# Side-chain changes in a minibinder against a DUF4269 protein

The target, a DUF4269 domain-containing protein from Bacteroidota, has this sequence: MLASLLHFTGMIPIDFTHIDYLRSGNLRQQEAYTALSTIGIMDLLGSYMPLLAGTIPLGIDVPGSDSDILCYRTDGDGFATTLRQHFGHYKGFAIDHVQTMQGLATTACFIAHGFTIEVFGQAVPSQEQLGYRHMLVEHRLLEEHGPVFRQQIINLKISGLKTEPAFAQVLGLSGDPYQALLELE

The starting binder, 71 residues long, is: MSEEKKEEIEKAKKAVELAYNIFMNLMVARYQELLASGASPESLKFVLKVANAYDEFSNKMIQILNEEAEQ

This is the structural model for those sequences.
């Protein structure tokens, strides 16, 4: 029974709301699991609905790719204080505020265990943030198209393209890549 | 598990990933060549089938190495 289910591995959905799936992934994903677990970041940010997003979960990261953690916060100043208290001792720690299409975001960046960690908090539930929605669309496209498509995406990212532009180019999508991918939800 | 065994497993994982990148880049190159030459949909599908088979093989090898590392 279990062996039969493993035979259909492409039919078992990944639960991206927890980082446990990284343990059985590629080497970089396993390193990310260890780093995030050692920092304790998912637990420390537990009240902010933390989600790991970006290219490492998808297996399309390139050298220099960040680990992006999306958070839901209602108090930007309180969130920034929390980030500084928990992570302010890490190398390169910096807090910033940026305007996004979904509103003002509070961000933190630091270096730990061989990763650049970026935390991104908005007044939007984490599963509704564009970064998570894009990741879910991109995951589905990678599963539907297979490994040649995946490698084409990786090669474009190595050449300097961002993720969404790379997907749009390989798929032949017109217009703004970020909007075009959302239309495939 | 000994430190030597842990290092051996990590070397094996790195080798599997290196071979995968090499093979898949060859498949990308062949796929692009067939597209540029106007090859049939069947020829394109054949390249994708070969790539998928290697991907499954690579995933199995990684699964075995992960299980060995967790005992």
């Amino acid at each position: 029974m279990l062996a039969s289910l493993l035979h259909f591995t492409g039919m078992i959905p990944i639960d991206f709301t927890h980082i446990d799936y990284l343990r059985s992934g590629n080497l970089r994903q396993q390193e990310a699991y260890t780093a995030l677990s050692t920092i304790g970041i998912m637990d420390l940010l537990g009240s902010y609905m933390p989600l790991l997003a970006g290219t490492i979960p998808l297996g399309i990261d390139v050298p220099g790719s960040d680990s992006d953690i999306l958070c839901y916060r209602t108090d930007g100043d309180g969130f920034a204080t929390t980030l500084r208290q928990h992570f302010g001792h890490y190398k390169g720690f910096a807090i910033d505020h940026v305007q996004t299409m979904q509103g003002l975001a509070t961000t933190a960046c630091f270096i730990a265990h061989g990763f650049t960690i970026e935390v991104f908090g908005q007044a939007v539930p984490s599963q509704e943030q564009l970064g998570y929605r894009h990741m879910l669309v991109e995951h589905r496209l990678l599963e539907e198209h297979g490994p040649v498509f995946r490698q084409q995406i990786i090669n474009l990212k190595i050449s300097g393209l961002k993720t969404e532009p790379a997907f749009a180019q390989v798929l032949g999508l017109s217009g703004d890549p970020y909007q075009a991918l959302l239309e495939l939800e | 598990m000994s430190e030597e065994k842990k290092e051996e497993i990590e070397k094996a994982k790195k080798a599997v990933e290196l071979a995968y990148n090499i093979f898949m880049n060859l498949m990308v190159a062949r796929y692009q060549e067939l597209l540029a030459s106007g090859a049939s949909p069947e020829s394109l599908k054949f390249v994708l089938k070969v790539a998928n088979a290697y991907d499954e093989f690579s995933n199995k090898m990684i699964q075995i190495l992960n299980e060995e590392a967790e005992q």

The binder's two helices span two target patches. Around target Leu27 and Gln30 sit binder Lys13, Lys14 and Glu17 from helix 1 and Asn66 from helix 2. Along target Pro147, Val148, Gln151, Gln152 and Asn155 lie binder Met24, Asn25, Val28 and Tyr31 from helix 1 and Leu48, Asn52 and Asp55 from helix 2.

Each effect comes from comparing predicted complexes, so structures and outcomes alike are computed, not measured. Every variant is made from the incumbent, the best design so far.

## 1. Q63Y + E70A

On helix 2, Gln63 has no stable partner and Glu70 grazes target Arg23. The changes are predicted to leave the complex about as stable, so the starting design stays. Tyr63 lies against target Met1, Leu2, Ser4 and Leu5 and hydrogen-bonds to the Leu2 backbone, while Ala70 loses contact. The new surface brings no evident net benefit.

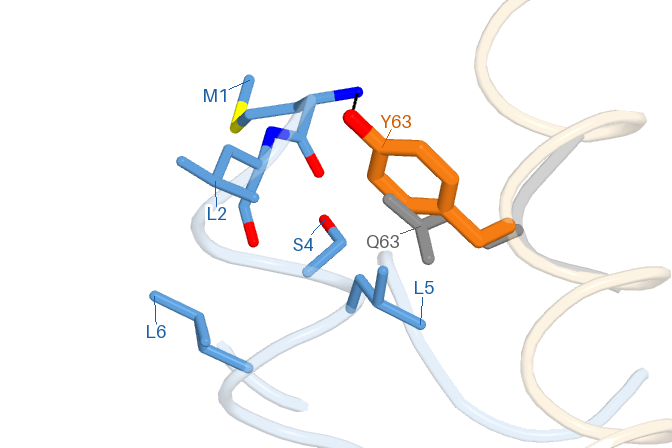
Q63Y beside target Met1, Leu2, Ser4 and Leu5, with the old side chain gray, the new one orange and target residues blue. Throughout, dashed lines are the polar contacts of just the one model drawn; only those that persist from model to model count as bonds in the text.

## 2. E10R + L26Q

On helix 1, Glu10 brushes target Leu27 and Leu26 has no regular contact. Once both are changed, the binder is expected to grip more tightly, and this variant becomes the incumbent. Arg10 rests on Leu27 and forms a salt bridge with target Glu31, and binder Asn25 gains a hydrogen bond to target Gln151. Reversing the charge near an acid plausibly helps, though Gln26, still off the interface, may contribute.

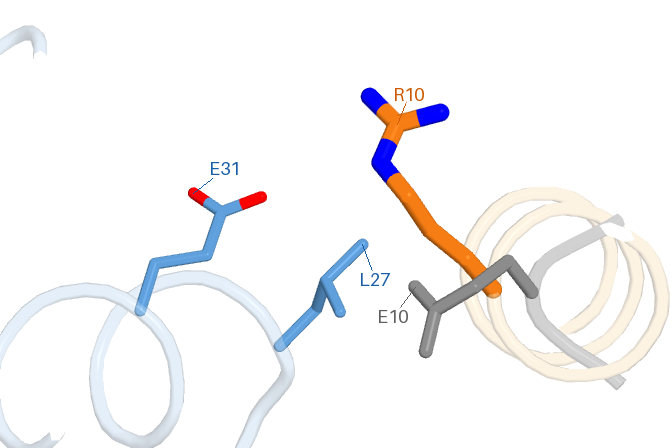
E10R with target Leu27 and Glu31.

## 3. K14F + Y31F + N66H

Lys14 leans on target Leu27, Tyr31 covers target Val148, and Asn66 hydrogen-bonds to target Gln30. Carrying these changes, the binder is predicted to be weaker, and the incumbent stands. Phe31 keeps Val148, but Phe14 only skims Leu27, His66 shifts to target Ser24, and binder Arg10 leaves Leu27. Poorer coverage of that leucine may matter, but no change is isolated.

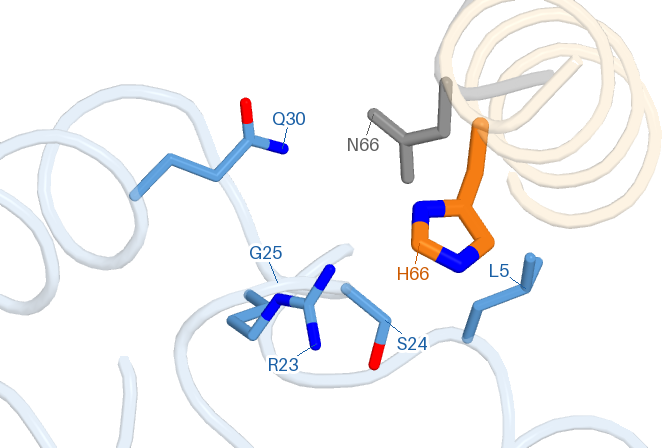
N66H among target Arg23, Ser24 and Gln30.

## 4. K13R + N59H

Lys13 hydrogen-bonds to target Gln30, while Asn59, on helix 2, meets target Ser4 and bonds to its backbone. These changes yield a looser binder in the prediction and are dropped. Arg13 keeps the Gln30 bond and touches Leu27, which binder Arg10 vacates. His59 finds no partner, so lost contact with the target's N-terminal region is one possible cost.

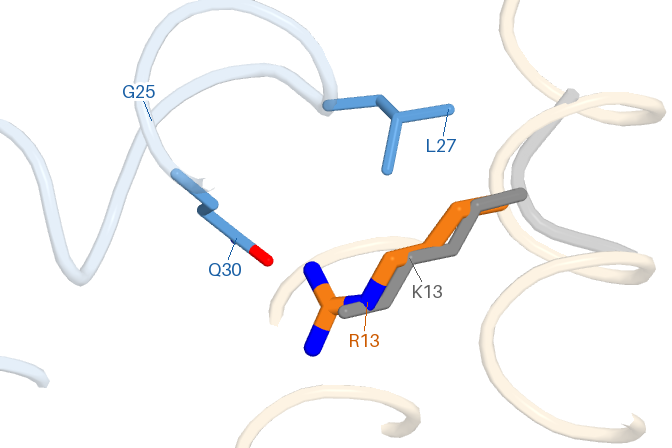
K13R near target Gly25, Leu27 and Gln30.

## 5. E17L + N25M

Glu17 lies against target Leu27 and hydrogen-bonds to its backbone; Asn25 bonds to target Gln151 and Asn155. Compared with the incumbent, this variant shows a large loss of predicted affinity and is discarded. It cannot be placed reliably on the target. Neither hydrophobic replacement can reproduce those hydrogen bonds, so both patches probably lose an anchor at once.

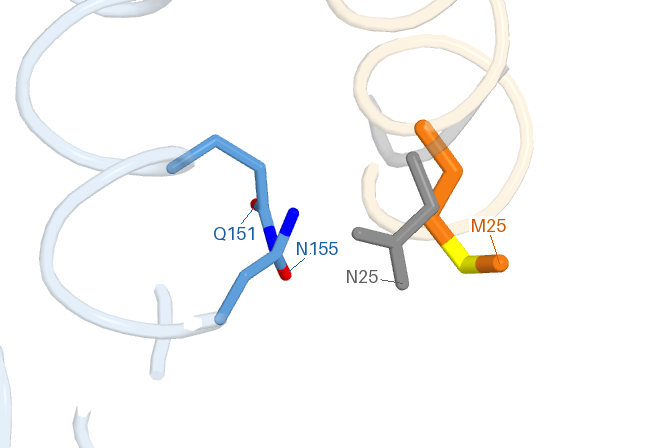
N25M with target Gln151 and Asn155.

## 6. R10H + N25P

Arg10 contacts target Leu27 and Glu31, and Asn25 bonds to target Gln151 and Asn155. The changes destabilize the modelled complex, so the incumbent holds. His10 keeps Leu27 without the salt bridge, and Pro25 touches Gln151 without either hydrogen bond. Those polar losses could explain the result, and proline may also strain helix 1.

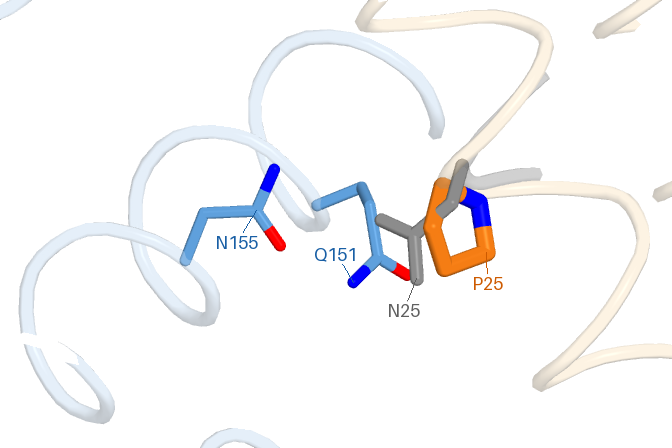
N25P beside target Gln151 and Asn155.

## 7. A19N + N59K

Ala19, on helix 1, has no lasting contact, and Asn59 engages target Ser4. With both changes made, the binder is expected to hold on more tightly, and they are carried forward. Asn19 stays off the interface, while Lys59 trades Ser4 for target Phe8. Lysine's long aliphatic stem may suit the aromatic ring, though an indirect effect of Asn19 remains possible.

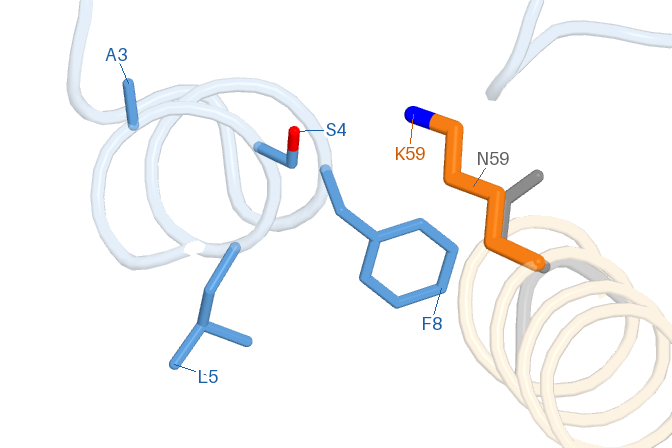
N59K near target Ser4, Leu5 and Phe8.

## 8. M24K + N52A

Met24 nestles against target Pro147 and Gln151, and Asn52 meets Pro147 from the other helix. Carrying this pair, the binder is predicted to be far weaker, and the incumbent remains. No dependable binding arrangement emerges. Putting a charge against the proline ring while trimming a second partner probably undoes the packing there.

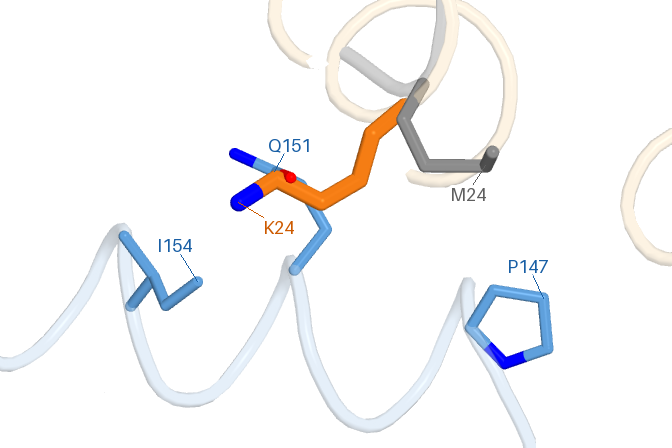
M24K near target Pro147, Gln151 and Ile154, with the variant laid onto the earlier design's pose.

## 9. K13R + L48F

Lys13 bonds to target Gln30, and Leu48 sits against target Val148. Together the changes give a looser predicted binder and are not kept. Phe48 retains Val148, but Arg13 merely grazes target Gly25, Leu27 and Gln30, and binder Arg10 leaves Leu27. Arginine may fit less well here, although it kept the Gln30 bond in variant 4 and the bulkier Phe48 could also be responsible.

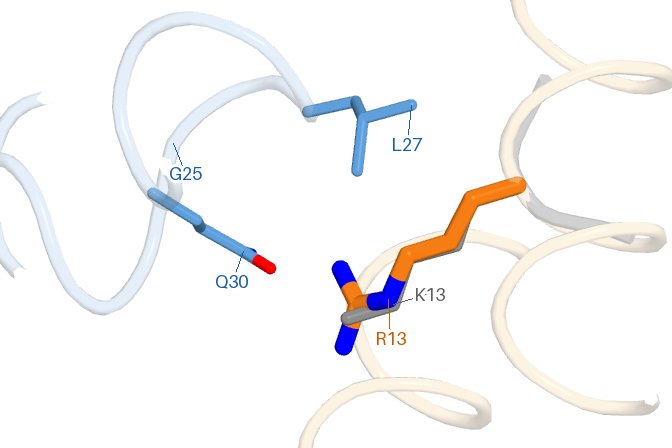
K13R alongside target Gly25, Leu27 and Gln30.

## 10. E17D + M24Q + N66Q

Glu17 bonds to the target Leu27 backbone, Met24 spans target Pro147 and Gln151, and Asn66 bonds to target Gln30. Against the incumbent, computed affinity falls sharply, and the variant is set aside. Asp17 appears too short to reach, Gln24 keeps only Gln151, and Gln66 loses the hydrogen bond. Conservative-looking changes thus erode both patches, which a new salt bridge from binder Glu70 to target Arg23 does not offset.

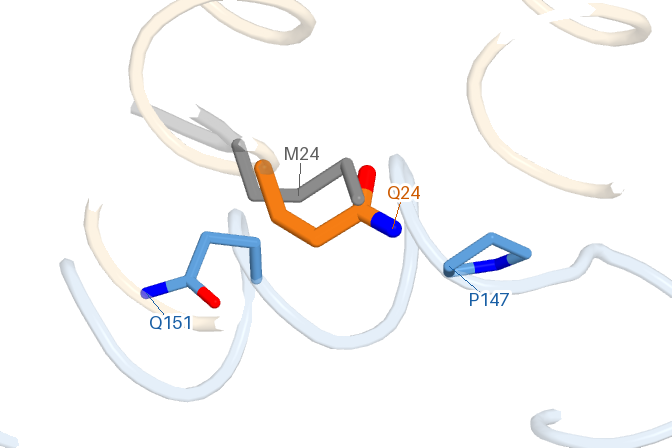
M24Q with target Pro147 and Gln151.

## 11. N25D + A51S + Q63E

Asn25 bonds to target Gln151 and Asn155, Ala51 skims target Pro147 and Val148, and Gln63 now touches target Phe8. The changes greatly destabilize the predicted complex, leaving the incumbent in place. Asp25 keeps only the Gln151 bond, perhaps because a carboxylate cannot donate hydrogen bonds as an amide does, and binder Asn21 loses its bond to Gln151. Ser51 behaves like alanine, but Glu63 and binder Lys59 withdraw from Phe8, so either region could account for the loss.

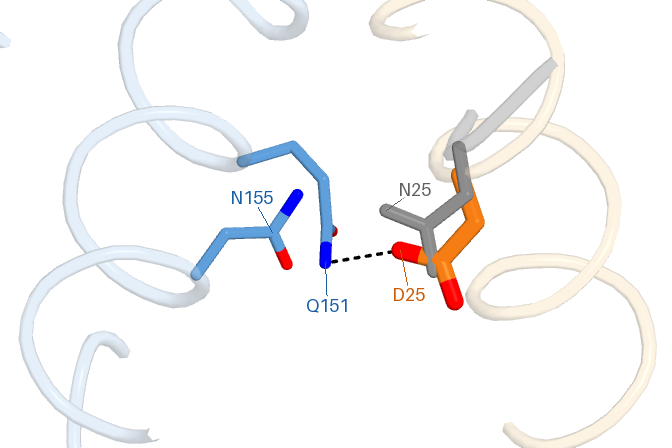
N25D next to target Gln151 and Asn155.

## 12. Q32T + K59L + N66L

Gln32 brushes target Gln152, Lys59 rests on target Phe8, and Asn66 bonds to target Gln30. Once these are changed, the binder is expected to grip far more loosely, and the variant is dropped. Leu59 spreads over target Leu5, His7 and Phe8, Leu66 moves to target Ser24, and Thr32 touches nothing. Binder Arg10 loses target Leu27 and binder Asn21 loses target Gln151, suggesting a shifted fit that the added hydrophobic contact does not repay.

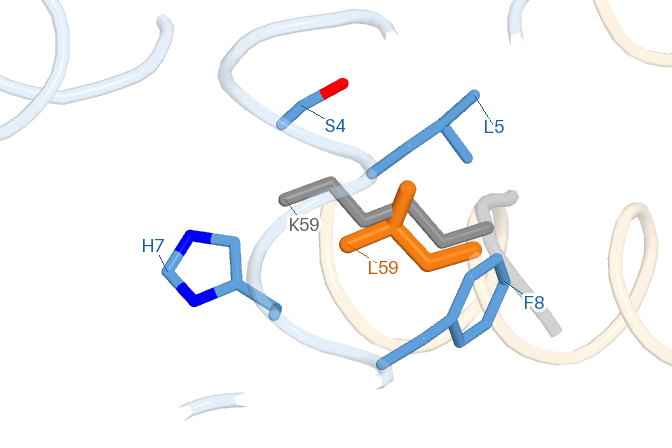
K59L among target Leu5, His7 and Phe8.

## 13. S43E + K59N + I62M

On helix 2, Ser43 has no partner, Lys59 meets target Phe8, and Ile62 grazes target Gly25 and Gln30. With these changes the predicted binding is little different, so the incumbent stays. Glu43 makes no contact, Met62 reaches target Leu2, and Asn59 touches target Leu5 and Phe8. Reaching Phe8 may therefore matter more than having lysine at 59.

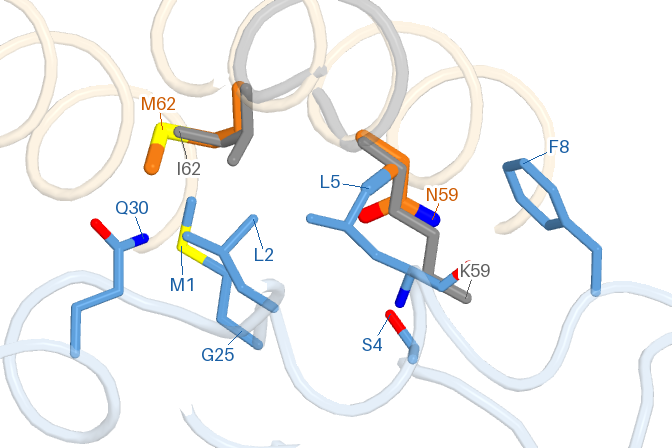
I62M and K59N near target Leu2, Leu5 and Phe8.

## 14. I62M + I64E + N66V

Ile62 skims target Gly25 and Gln30, Ile64 is off the interface, and Asn66 bonds to Gln30. This set yields a tighter predicted binder, which becomes the incumbent. Met62 and Val66 touch the target only lightly and Glu64 not at all, while binder Glu70 gains a salt bridge to target Arg23. Binder Arg10 leaves target Leu27 and binder Gln63 leaves target Phe8. The contacts do not clearly explain the gain, but they suggest that neither the Asn66 bond nor Arg10's packing is essential.

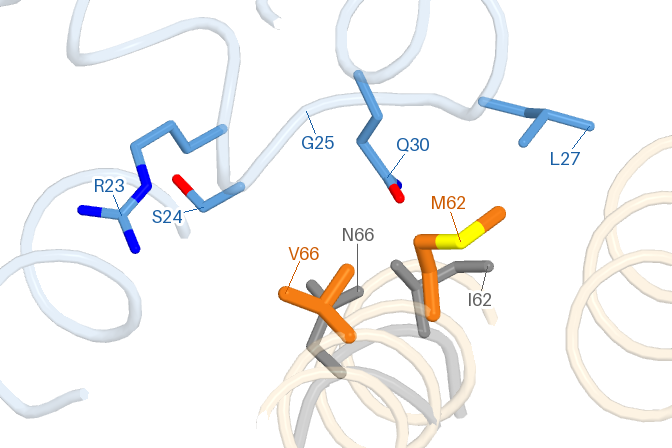
N66V and I62M near target Arg23, Gly25, Leu27 and Gln30.

## 15. R10L + Q32F

Arg10 now has no consistent partner, and Gln32 brushes target Gln152. Relative to the incumbent, predicted affinity is essentially unchanged, and neither change is kept. Leu10 reaches target Leu27 and Phe32 covers Gln152, but binder Val28 loses Gln152 and binder Asn25 loses its bond to target Gln151. The gains and losses may simply cancel.

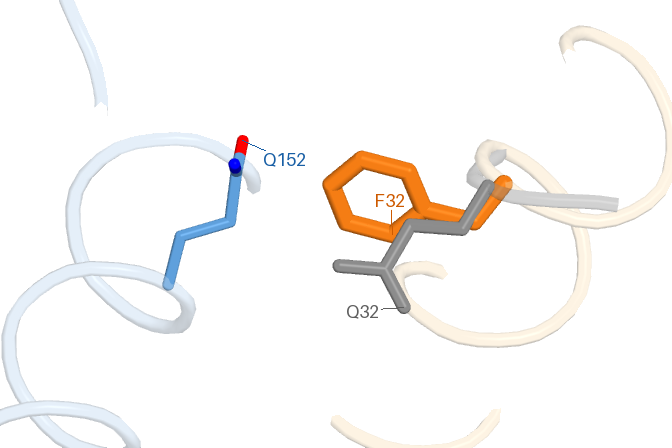
Q32F with target Gln152.

## 16. K13R + E17A

Lys13 and Glu17 both flank target Leu27, bonding respectively to target Gln30 and the Leu27 backbone. The changes destabilize the computed complex, and the incumbent holds. Arg13 preserves lysine's contacts, whereas Ala17 touches Leu27 but cannot make the hydrogen bond. That missing bond is the likeliest cost, though every variant with Arg13 has also fared worse.

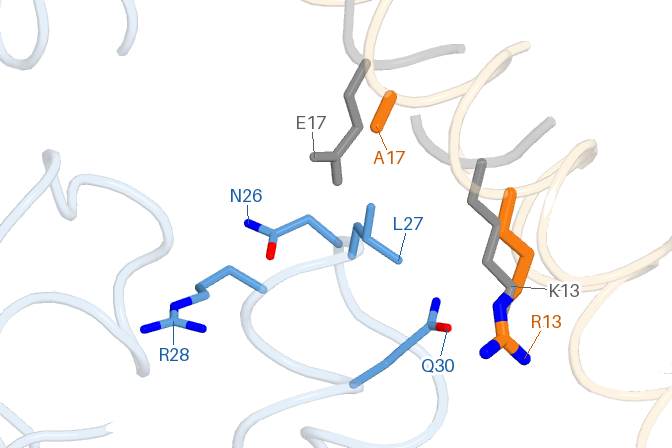
K13R and E17A around target Asn26, Leu27, Arg28 and Gln30.

## 17. K13L + S40T + Q63R

Lys13 engages target Leu27 and Gln30, Ser40 sits unpartnered in the binder's loop, and Gln63 grazes target Ser4 and Ser24. After these changes the binder is expected to grip far more loosely, so they are discarded. Thr40 makes no contact and Arg63 reaches target Phe8, but Leu13 hardly meets Leu27 and cannot bond to Gln30. Position 13 probably needs both reach and a hydrogen-bond donor.

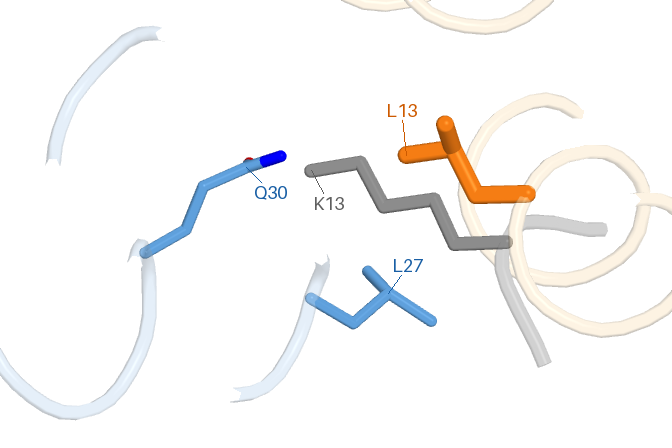
K13L near target Leu27 and Gln30.

## The resulting design

The best design is variant 14, carrying E10R + A19N + L26Q + N59K + I62M + I64E + N66V. Its interface is confidently modelled, and it is predicted to bind far better than the start.

Its sequence is: MSEEKKEEIRKAKKAVELNYNIFMNQMVARYQELLASGASPESLKFVLKVANAYDEFSKKMMQELVEEAEQ

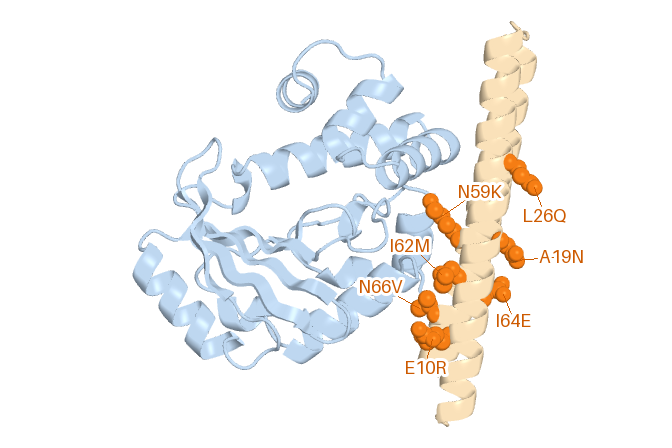
The final complex, with the target pale blue, the binder pale orange and side chains that differ from the start as orange spheres.

## What this target wants

Because changes always came in groups, these preferences are inferences. At target Leu27 and Gln30, the predictions favor long polar side chains that pack with their stems: binder Lys13 and Glu17, which also hydrogen-bond, supported by Lys14. At target Pro147 through Asn155, they favor hydrophobic Met24 beside the Asn25 amide, with Val28, Tyr31, Leu48, Asn52 and Asp55 completing the packing. Every variant that altered binder position 13, 17, 24 or 25 fared worse.

The edges look more adaptable. In the best design, binder Glu56 and Lys59 meet target Phe8, binder Glu67 touches target Met1, and binder Glu70 pairs with target Arg23, while binder positions 10, 62 and 66 accept more than one residue.

The predictions argue against shortening Glu17, making position 24 polar or charged, replacing the Asn25 amide, or exchanging Lys13 for arginine or leucine. Variants adding hydrophobic contact at the margins brought no predicted gain, so keeping the central hydrogen bonds and packing appears to matter more than enlarging the interface.